The target is the putative oxidoreductase DltE from Bacteroidota; the sequence shown may be one domain of it.

Target sequence: MINVTSGLAFVPYTKVPVYSATKAFFHSFTLSLQYLLQSKNIEVIEIIPPALNTDLGGKGLHDAAPPVSDFIQAIFNQLQAGKTELTFSFSEVLVKANPEELKSAFQRLNPS
Starting binder sequence: QRLRNARVYDGGPAFADDVTRLLGDPEAARALRAVYAAFLASFPPSAQDREIVRELREELRRRFPSQ

Predicted complex (target, then binder):
């Protein structure tokens, strides 16, 4: 089982609050499934894309979205290394962040 | 080996159906479907999520053919 979540599970984008909440839900449930499906011999792998991108109809974000091909290559390198939590670029920063770093990331993603 | 027959999810009804079967907990499955039904009606998966899932599935098929 491979679940594609998002960096938005860690730091929501307030222009899409419901979508961000769905990613937080999916991430939390993926963690539970990693434990619950272990006894059934089912591996659960989480892929956490970086919070993207230029656009959901808006502009003003300076973050360039990484090419999907670079993301896919990085994901498969991590899969071959046996990882079960797969990150790329800014999503790696978010999953390692402490609570204060997450607050700072929130303010950068959602500027006044 | 571990990636042969791996299924990729971005959420939604297919994920809810498969989790229902795997967990064997119909109450949790009903709650999960209600959550995803509400989100799909209000905010469907992004075009980027669909592209990532499609590209992942294609690359999995390329590296780990089922035949």
């Amino acid at each position: 089982m491979i679940n594609v979540t998002s960096g938005l599970a860690f730091v929501p984008y307030t222009k899409v609050p419901v979508y961000s909440a769905t990613k937080a839900f999916f991430h939390s449930f993926t963690l539970s499934l990693q434990y619950l499906l272990q006894s059934k011999n089912i591996e659960v792998i989480e892929i956490i894309p970086p919070a993207l991108n230029t656009d959901l109809g808006g502009k003003g974000l300076h973050d360039a979205a990484p090419p999907v091909s670079d993301f896919i290559q990085a994901i498969f390198n991590q899969l071959q290394a046996g990882k079960t939590e797969l990150t790329f670029s800014f999503s790696e920063v978010l999953v390692k962040a402490n609570p204060e770093e997450l607050k700072s990331a929130f303010q950068r993603l959602n500027p006044s | 080996q571990r990636l042969r027959n791996a299924r990729v999810y971005d959420g939604g009804p297919a994920f809810a159906d498969d989790v229902t079967r795997l967990l064997g907990d119909p109450e949790a499955a009903r709650a999960l479907r209600a959550v995803y039904a509400a989100f799909l009606a209000s905010f469907p998966p992004s075009a980027q999520d669909r592209e990532i899932v499609r590209e992942l599935r294609e690359e999995l098929r390329r590296r780990f053919p089922s035949q």

Every structure here is computed, and every verdict on binding comes from a model's prediction about the interface, not from a measurement.

The first design makes two changes to the starting binder, which serves as the baseline: Arg2Lys and Glu59Val. Arg2, in a loop near the binder's N-terminus, forms a salt bridge with target Glu43, and its side chain hydrogen-bonds to the backbone of target Leu79 and Lys83. Glu59, on helix 3, lies against target Ile72 and Phe76. The predicted binding outcome for the pair, with the baseline as the point of comparison, is a wash, so the baseline stays. Lys2 only just reaches Glu43, and Val59 keeps Phe76 but loses Ile72. The contacts don't explain why these losses cost nothing.

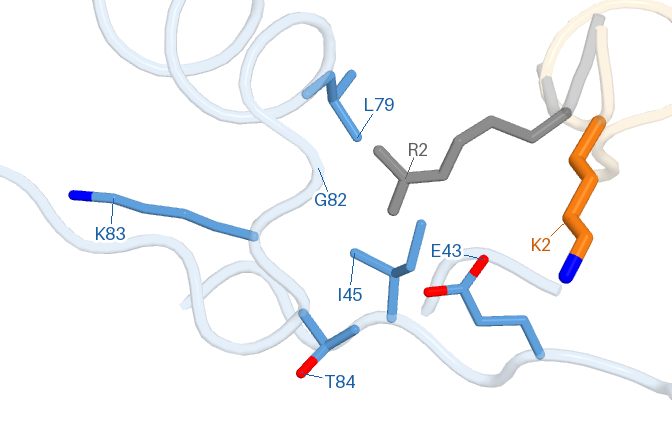
Arg2Lys in close-up, with the old side chain gray, the new one orange, and target residues including Glu43, Leu79 and Lys83 blue. Dashes in these pictures mark polar contacts in a single prediction; some don't hold up in repeat predictions, and the text doesn't count them.

Let's talk about Leu56Phe, made together with Arg63His. Both residues are on helix 3 of the binder: Leu56 sits against target Ile47 and Ile72, and Arg63 against target Phe76. The pair is predicted to hurt binding to the target, and the baseline stays. Phe56 actually touches more of the target, adding Ile2, Ile75, Phe76 and Leu79, while His63 keeps Phe76. The contact list therefore doesn't account for the loss, and the two changes can't be separated.

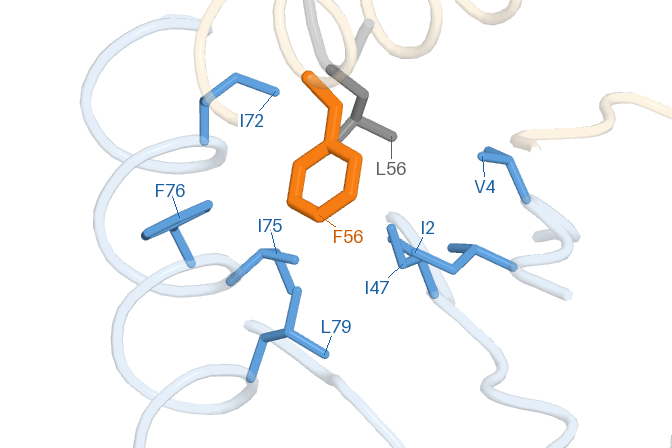
Leu56Phe beside target residues Ile2, Ile47, Ile72, Ile75, Phe76 and Leu79.

The next design has a single change, Phe39Ser. Phe39 is on helix 2 of the binder, where its ring rests on target Thr22. Phe39Ser in the binder: predicted to be a better binder than the baseline, and it becomes the new one. Ser39 still meets Thr22, and nearby Ser42 now touches target Val18 and hydrogen-bonds through its side chain to the backbone of target Tyr19. A likely reason is size: the smaller residue may leave its neighbors room to settle against the target.

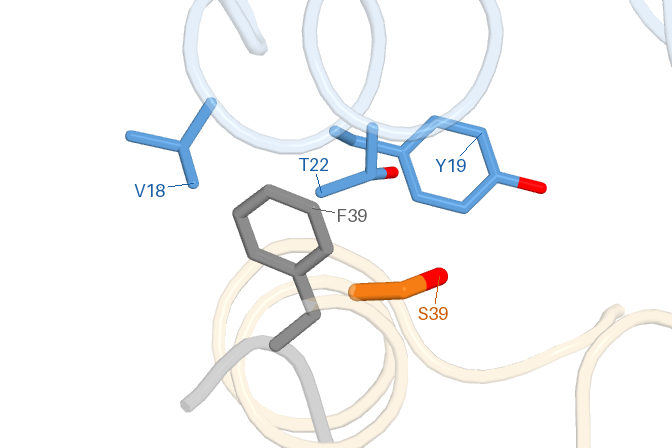
Phe39Ser next to target residues Val18, Tyr19 and Thr22.

This design combines Phe15Ala with Ser39Val. Phe15, on helix 1, fills a largely greasy patch made by target Met1, Asn3, Phe26, Phe29 and Leu33, while Ser39 touches target Thr22. The predicted binding outcome for the pair, measured against the baseline, is a large loss, and neither change is kept. Ala15 has only a faint contact with Phe26, Val39 hardly meets Thr22, and Ser42 loses its hydrogen bond to the Tyr19 backbone. Alanine is probably too small to replace the aromatic ring, though Ser39Val may share the blame.

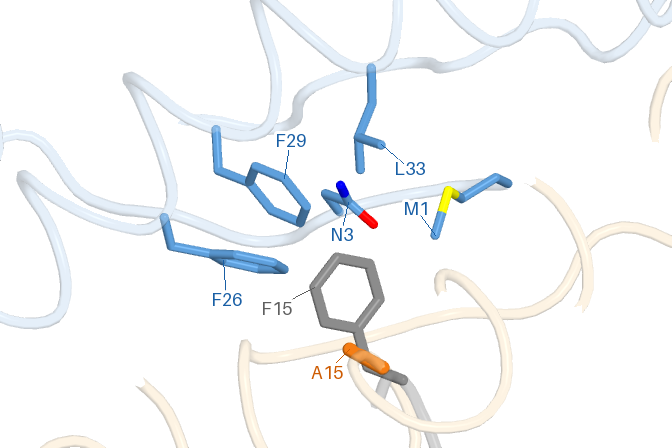
Phe15Ala among target residues Met1, Asn3, Phe26, Phe29 and Leu33.

Let's talk about Tyr9Val with Val35Ile. Tyr9 is on the binder's strand 1, where its backbone hydrogen-bonds with the backbone of target Ile2 and Val4 and its side chain covers target Met1. Val35, on helix 2, sits against target Thr22 and Phe25. The pair is predicted to hurt binding, so the baseline stays. Val9 keeps both backbone bonds but trades Met1 for Asn3, and Ile35 adds Phe26. One plausible reason is the lost aromatic ring at position 9.

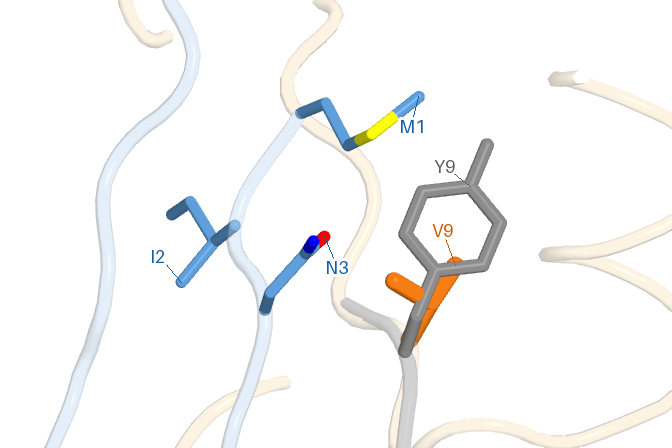
Tyr9Val beside target residues Met1, Ile2 and Asn3.

Here the changes are Phe43Leu and Gln48Asn. Phe43, in the loop before helix 3, lies against target Val16 and Tyr19; Gln48, at the start of that helix, has only a marginal contact with target Val68. Phe43Leu plus Gln48Asn in the binder: predicted to be on par with the baseline, which is retained. Leu43 keeps Tyr19 but not Val16, and Asn48 grazes target Ala51. Binder Asp49 picks up a salt bridge with target Lys23, which may offset the smaller contact at position 43.

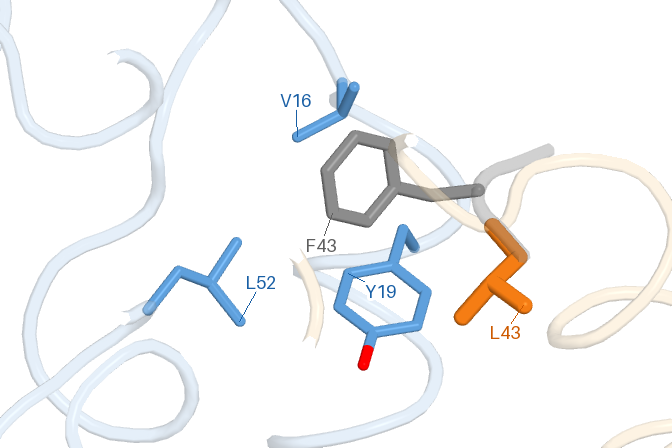
Phe43Leu near target residues Val16, Tyr19 and Leu52.

The next pair is Leu3Met and Val8Ile. Leu3, in the N-terminal loop, touches target Leu79, and Val8, on strand 1, makes slight contact with target Ile2 and Val4. The predicted binding outcome for the pair, compared with the baseline, is a gain, and both changes are carried forward. Met3 keeps Leu79, while Ile8 now sits firmly against Ile2. The slightly larger isoleucine may cover that greasy residue better, but the pair doesn't show which change matters.

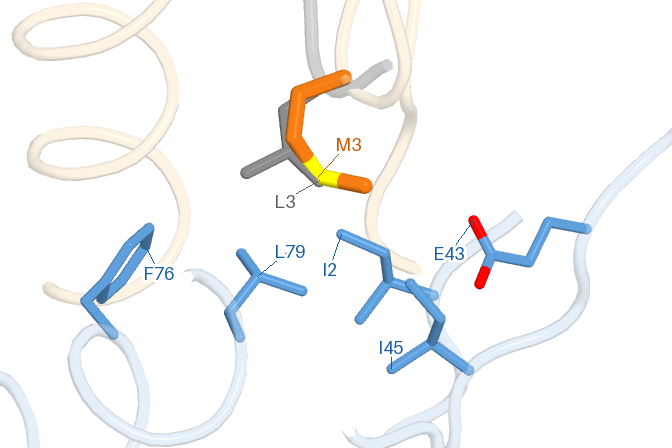
Leu3Met with target residues Ile2, Glu43, Ile45, Phe76 and Leu79.

Let's talk about Tyr9Asn, paired with Val19Leu. Tyr9 still covers target Met1 and makes backbone hydrogen bonds with target Ile2 and Val4; Val19, on helix 1, rests on target Phe29. Together the changes are predicted to hurt binding badly, and the baseline stays. Asn9 loses Met1 and the backbone bond with Val4, though it gains a hydrogen bond to target Asn3. Leu19 keeps Phe29 and adds Leu33. A small polar side chain is probably a poor stand-in for tyrosine's ring beside Met1.

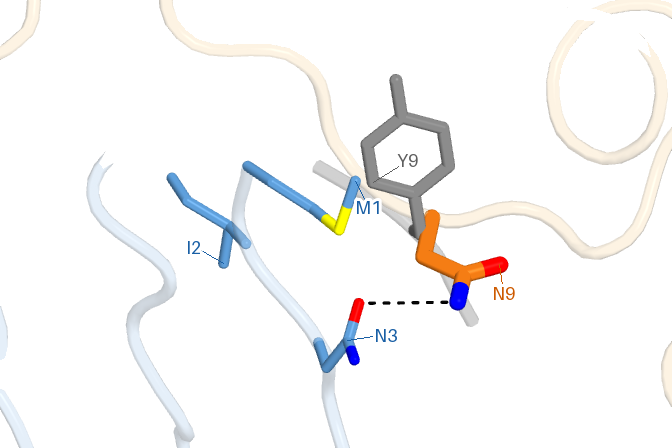
Tyr9Asn beside target residues Met1, Ile2 and Asn3.

This design carries Ala31Pro and Arg63Lys. Ala31, on helix 2, only brushes target Phe25, and Arg63, near the end of helix 3, lies along target Phe76. Ala31Pro plus Arg63Lys in the binder: predicted to be a poorer binder than the baseline, which stays. Pro31 has no lasting contact with the target, while Lys63 keeps Phe76. Elsewhere, Phe15 loses Met1 and Ala28 loses Phe29. Proline fits poorly inside a helix, so it may be disturbing the binder's own shape.

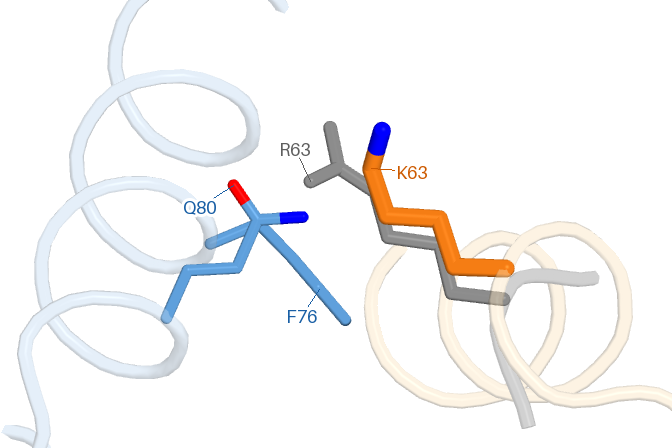
Arg63Lys with target residues Phe76 and Gln80.

Now the changes are Phe43Met and Asp49Trp. Phe43 touches target Val16 and Tyr19, and Asp49, on helix 3, has a marginal contact with target Asn53. The predicted binding outcome for the pair, against the baseline, is a gain, and this design becomes the new baseline. Met43 keeps both old contacts and adds target Asp55 and Leu56, while Trp49 covers target Val4 and Pro49. The large aromatic side chain probably suits these two nonpolar residues better than a charged one, though the pair leaves the credit shared.

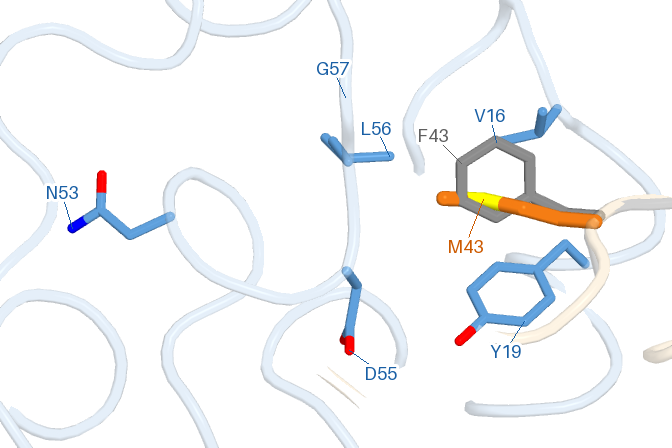
Phe43Met among target residues Val16, Tyr19, Asn53, Asp55, Leu56 and Gly57.

Let's talk about Ala6Ile and Gly11Lys, both in binder loops. Ala6 touches target Ile2, and Gly11 comes just within reach of target Phe26. The pair is predicted to hurt binding, and the baseline stays. Ile6 still meets Ile2, and Lys11 gains a fuller contact with Phe26, but it also lies close to target Lys23. Repulsion between the two positive charges is a likely contributor.

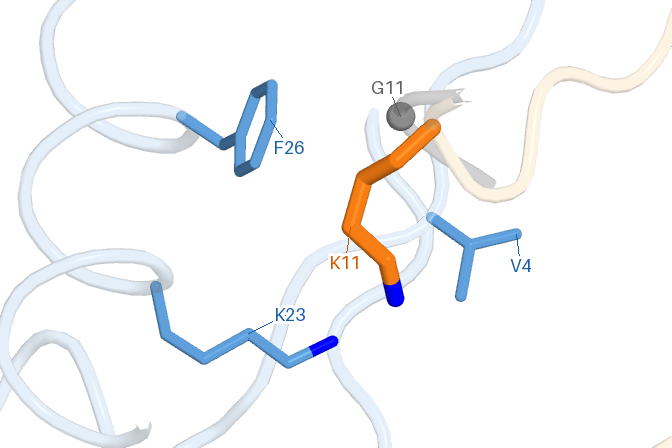
Gly11Lys near target residues Val4, Lys23 and Phe26.

The next design swaps one aliphatic residue for another at two sites: Val19Ile and Val35Leu. Val19 sits against target Phe29, and Val35 against target Thr22, Phe25 and Phe26. Val19Ile plus Val35Leu in the binder: predicted to be on par with the baseline, which is kept. Ile19 adds target Leu33, while Leu35 gives up Phe26. The similar greasy character of old and new residues probably explains the small effect.

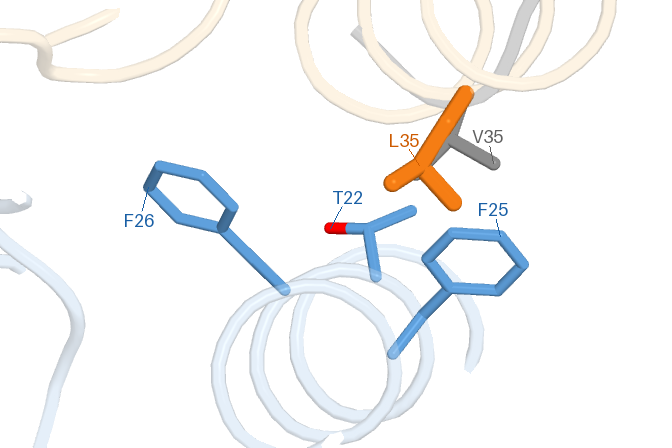
Val35Leu beside target residues Thr22, Phe25 and Phe26.

Tyr9Leu and Leu56Ile come together here. Tyr9 has the same Met1 contact and backbone bonds as before, and Leu56 now reaches target Ile47, Phe71, Ile72 and Ile75. The predicted binding outcome for the pair, relative to the baseline, is a large loss, so neither is adopted. Leu9 keeps every listed contact of Tyr9, while Ile56 retains only Ile47 and adds Phe76. The missing aromatic ring and the poorer fit at position 56 are both possible causes, and this pair can't tell them apart.

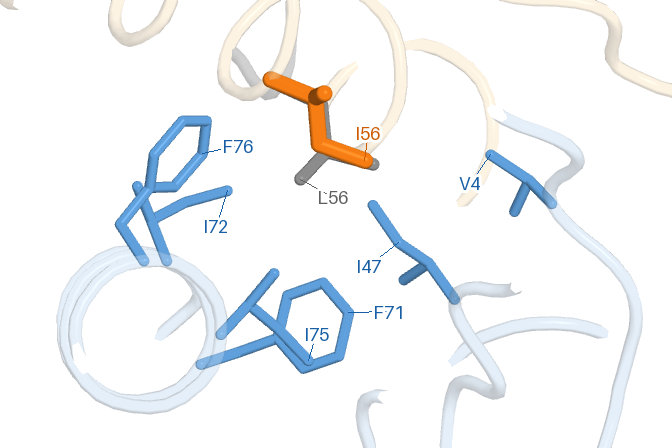
Leu56Ile among target residues Val4, Ile47, Phe71, Ile72, Ile75 and Phe76.

Let's talk about Leu23Arg, a lone change on helix 1. Leu23 lies against target Leu33 and Leu36. The change isn't predicted to alter binding noticeably, and the baseline stays. Arg23 touches Leu36 and Leu37 instead. Arginine's long carbon chain can probably rest on leucines while its charge stays in water.

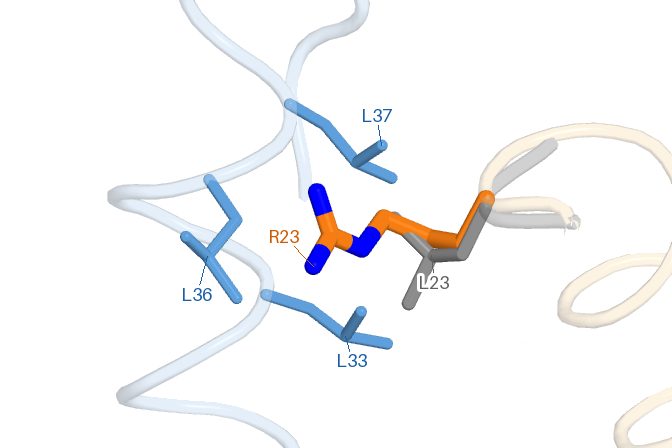
Leu23Arg beside target residues Leu33, Leu36 and Leu37.

Ala6Met is tested alone. Ala6 touches only target Ile2. Ala6Met in the binder: predicted to be on par with the baseline, which stays. Met6 reaches Met1 and Glu43 as well as Ile2, yet the contacts don't show why this brings no gain.

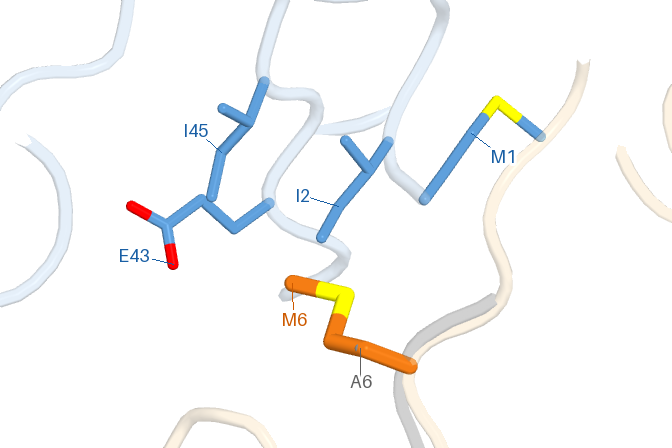
Ala6Met with target residues Met1, Ile2, Glu43 and Ile45.

Asp10Leu is also a lone change, in the loop after strand 1, where Asp10 barely meets target Val4. The predicted binding outcome, with the baseline as the point of comparison, is a wash, and Asp10 stays. Leu10 makes a fuller contact with Val4, but Glu51 loses Val68 and Leu56 loses Ile75, which may cancel the benefit.

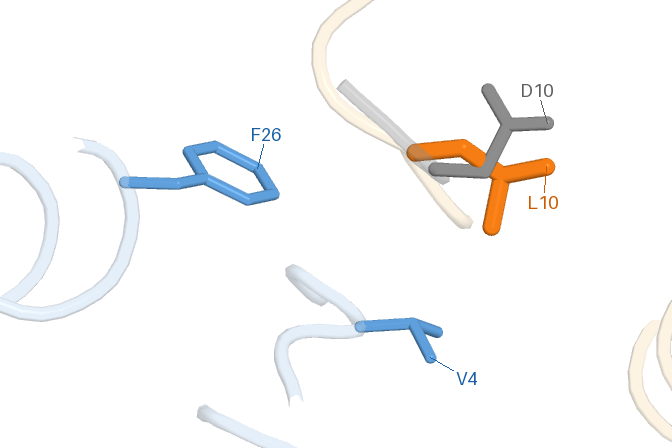
Asp10Leu near target residues Val4 and Phe26.

The best design overall is therefore the one that carries Leu3Met, Val8Ile, Phe39Ser, Phe43Met and Asp49Trp. It is predicted to bind far better than the starting design.

Final binder sequence: QRMRNARIYDGGPAFADDVTRLLGDPEAARALRAVYAASLASMPPSAQWREIVRELREELRRRFPSQ

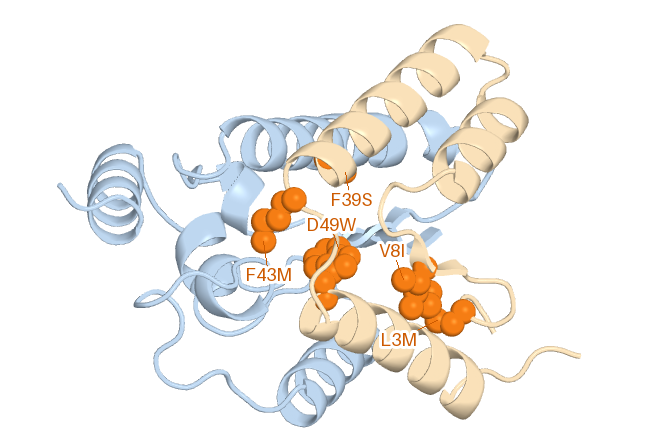
The whole final complex, target pale blue and binder pale orange, with the side chains that differ from the start as orange spheres.

What this target wants, as far as the predictions go, is a mostly greasy binder surface with a few well-placed polar groups. At position 9 they favor tyrosine, beside Met1: valine, asparagine and leucine all come out worse, though always with a second change. At position 15 they favor phenylalanine, set among Met1, Phe26, Phe29 and Leu33; alanine was tried only alongside Ser39Val. At position 56 leucine is favored against Ile47, Phe71, Ile72 and Ile75, since phenylalanine and isoleucine both appear in losing pairs.

Position 39, facing Thr22, favors a small polar serine over phenylalanine, and that change was tested alone. Methionine at 43 and tryptophan at 49 are favored together, as are methionine at 3 and isoleucine at 8. Positions 19 and 35 seem content with other aliphatic residues, and 6, 10 and 23 accept methionine, leucine and arginine in turn without clear gain.

The predictions advise against shrinking or replacing the aromatic residues at 9 and 15. With less certainty, because each came in a pair, they also caution against proline at position 31 in helix 2 and a positive charge at position 11 near the target's Lys23. More contacts alone are no guarantee: Leu56Phe gained several in a design predicted to be worse.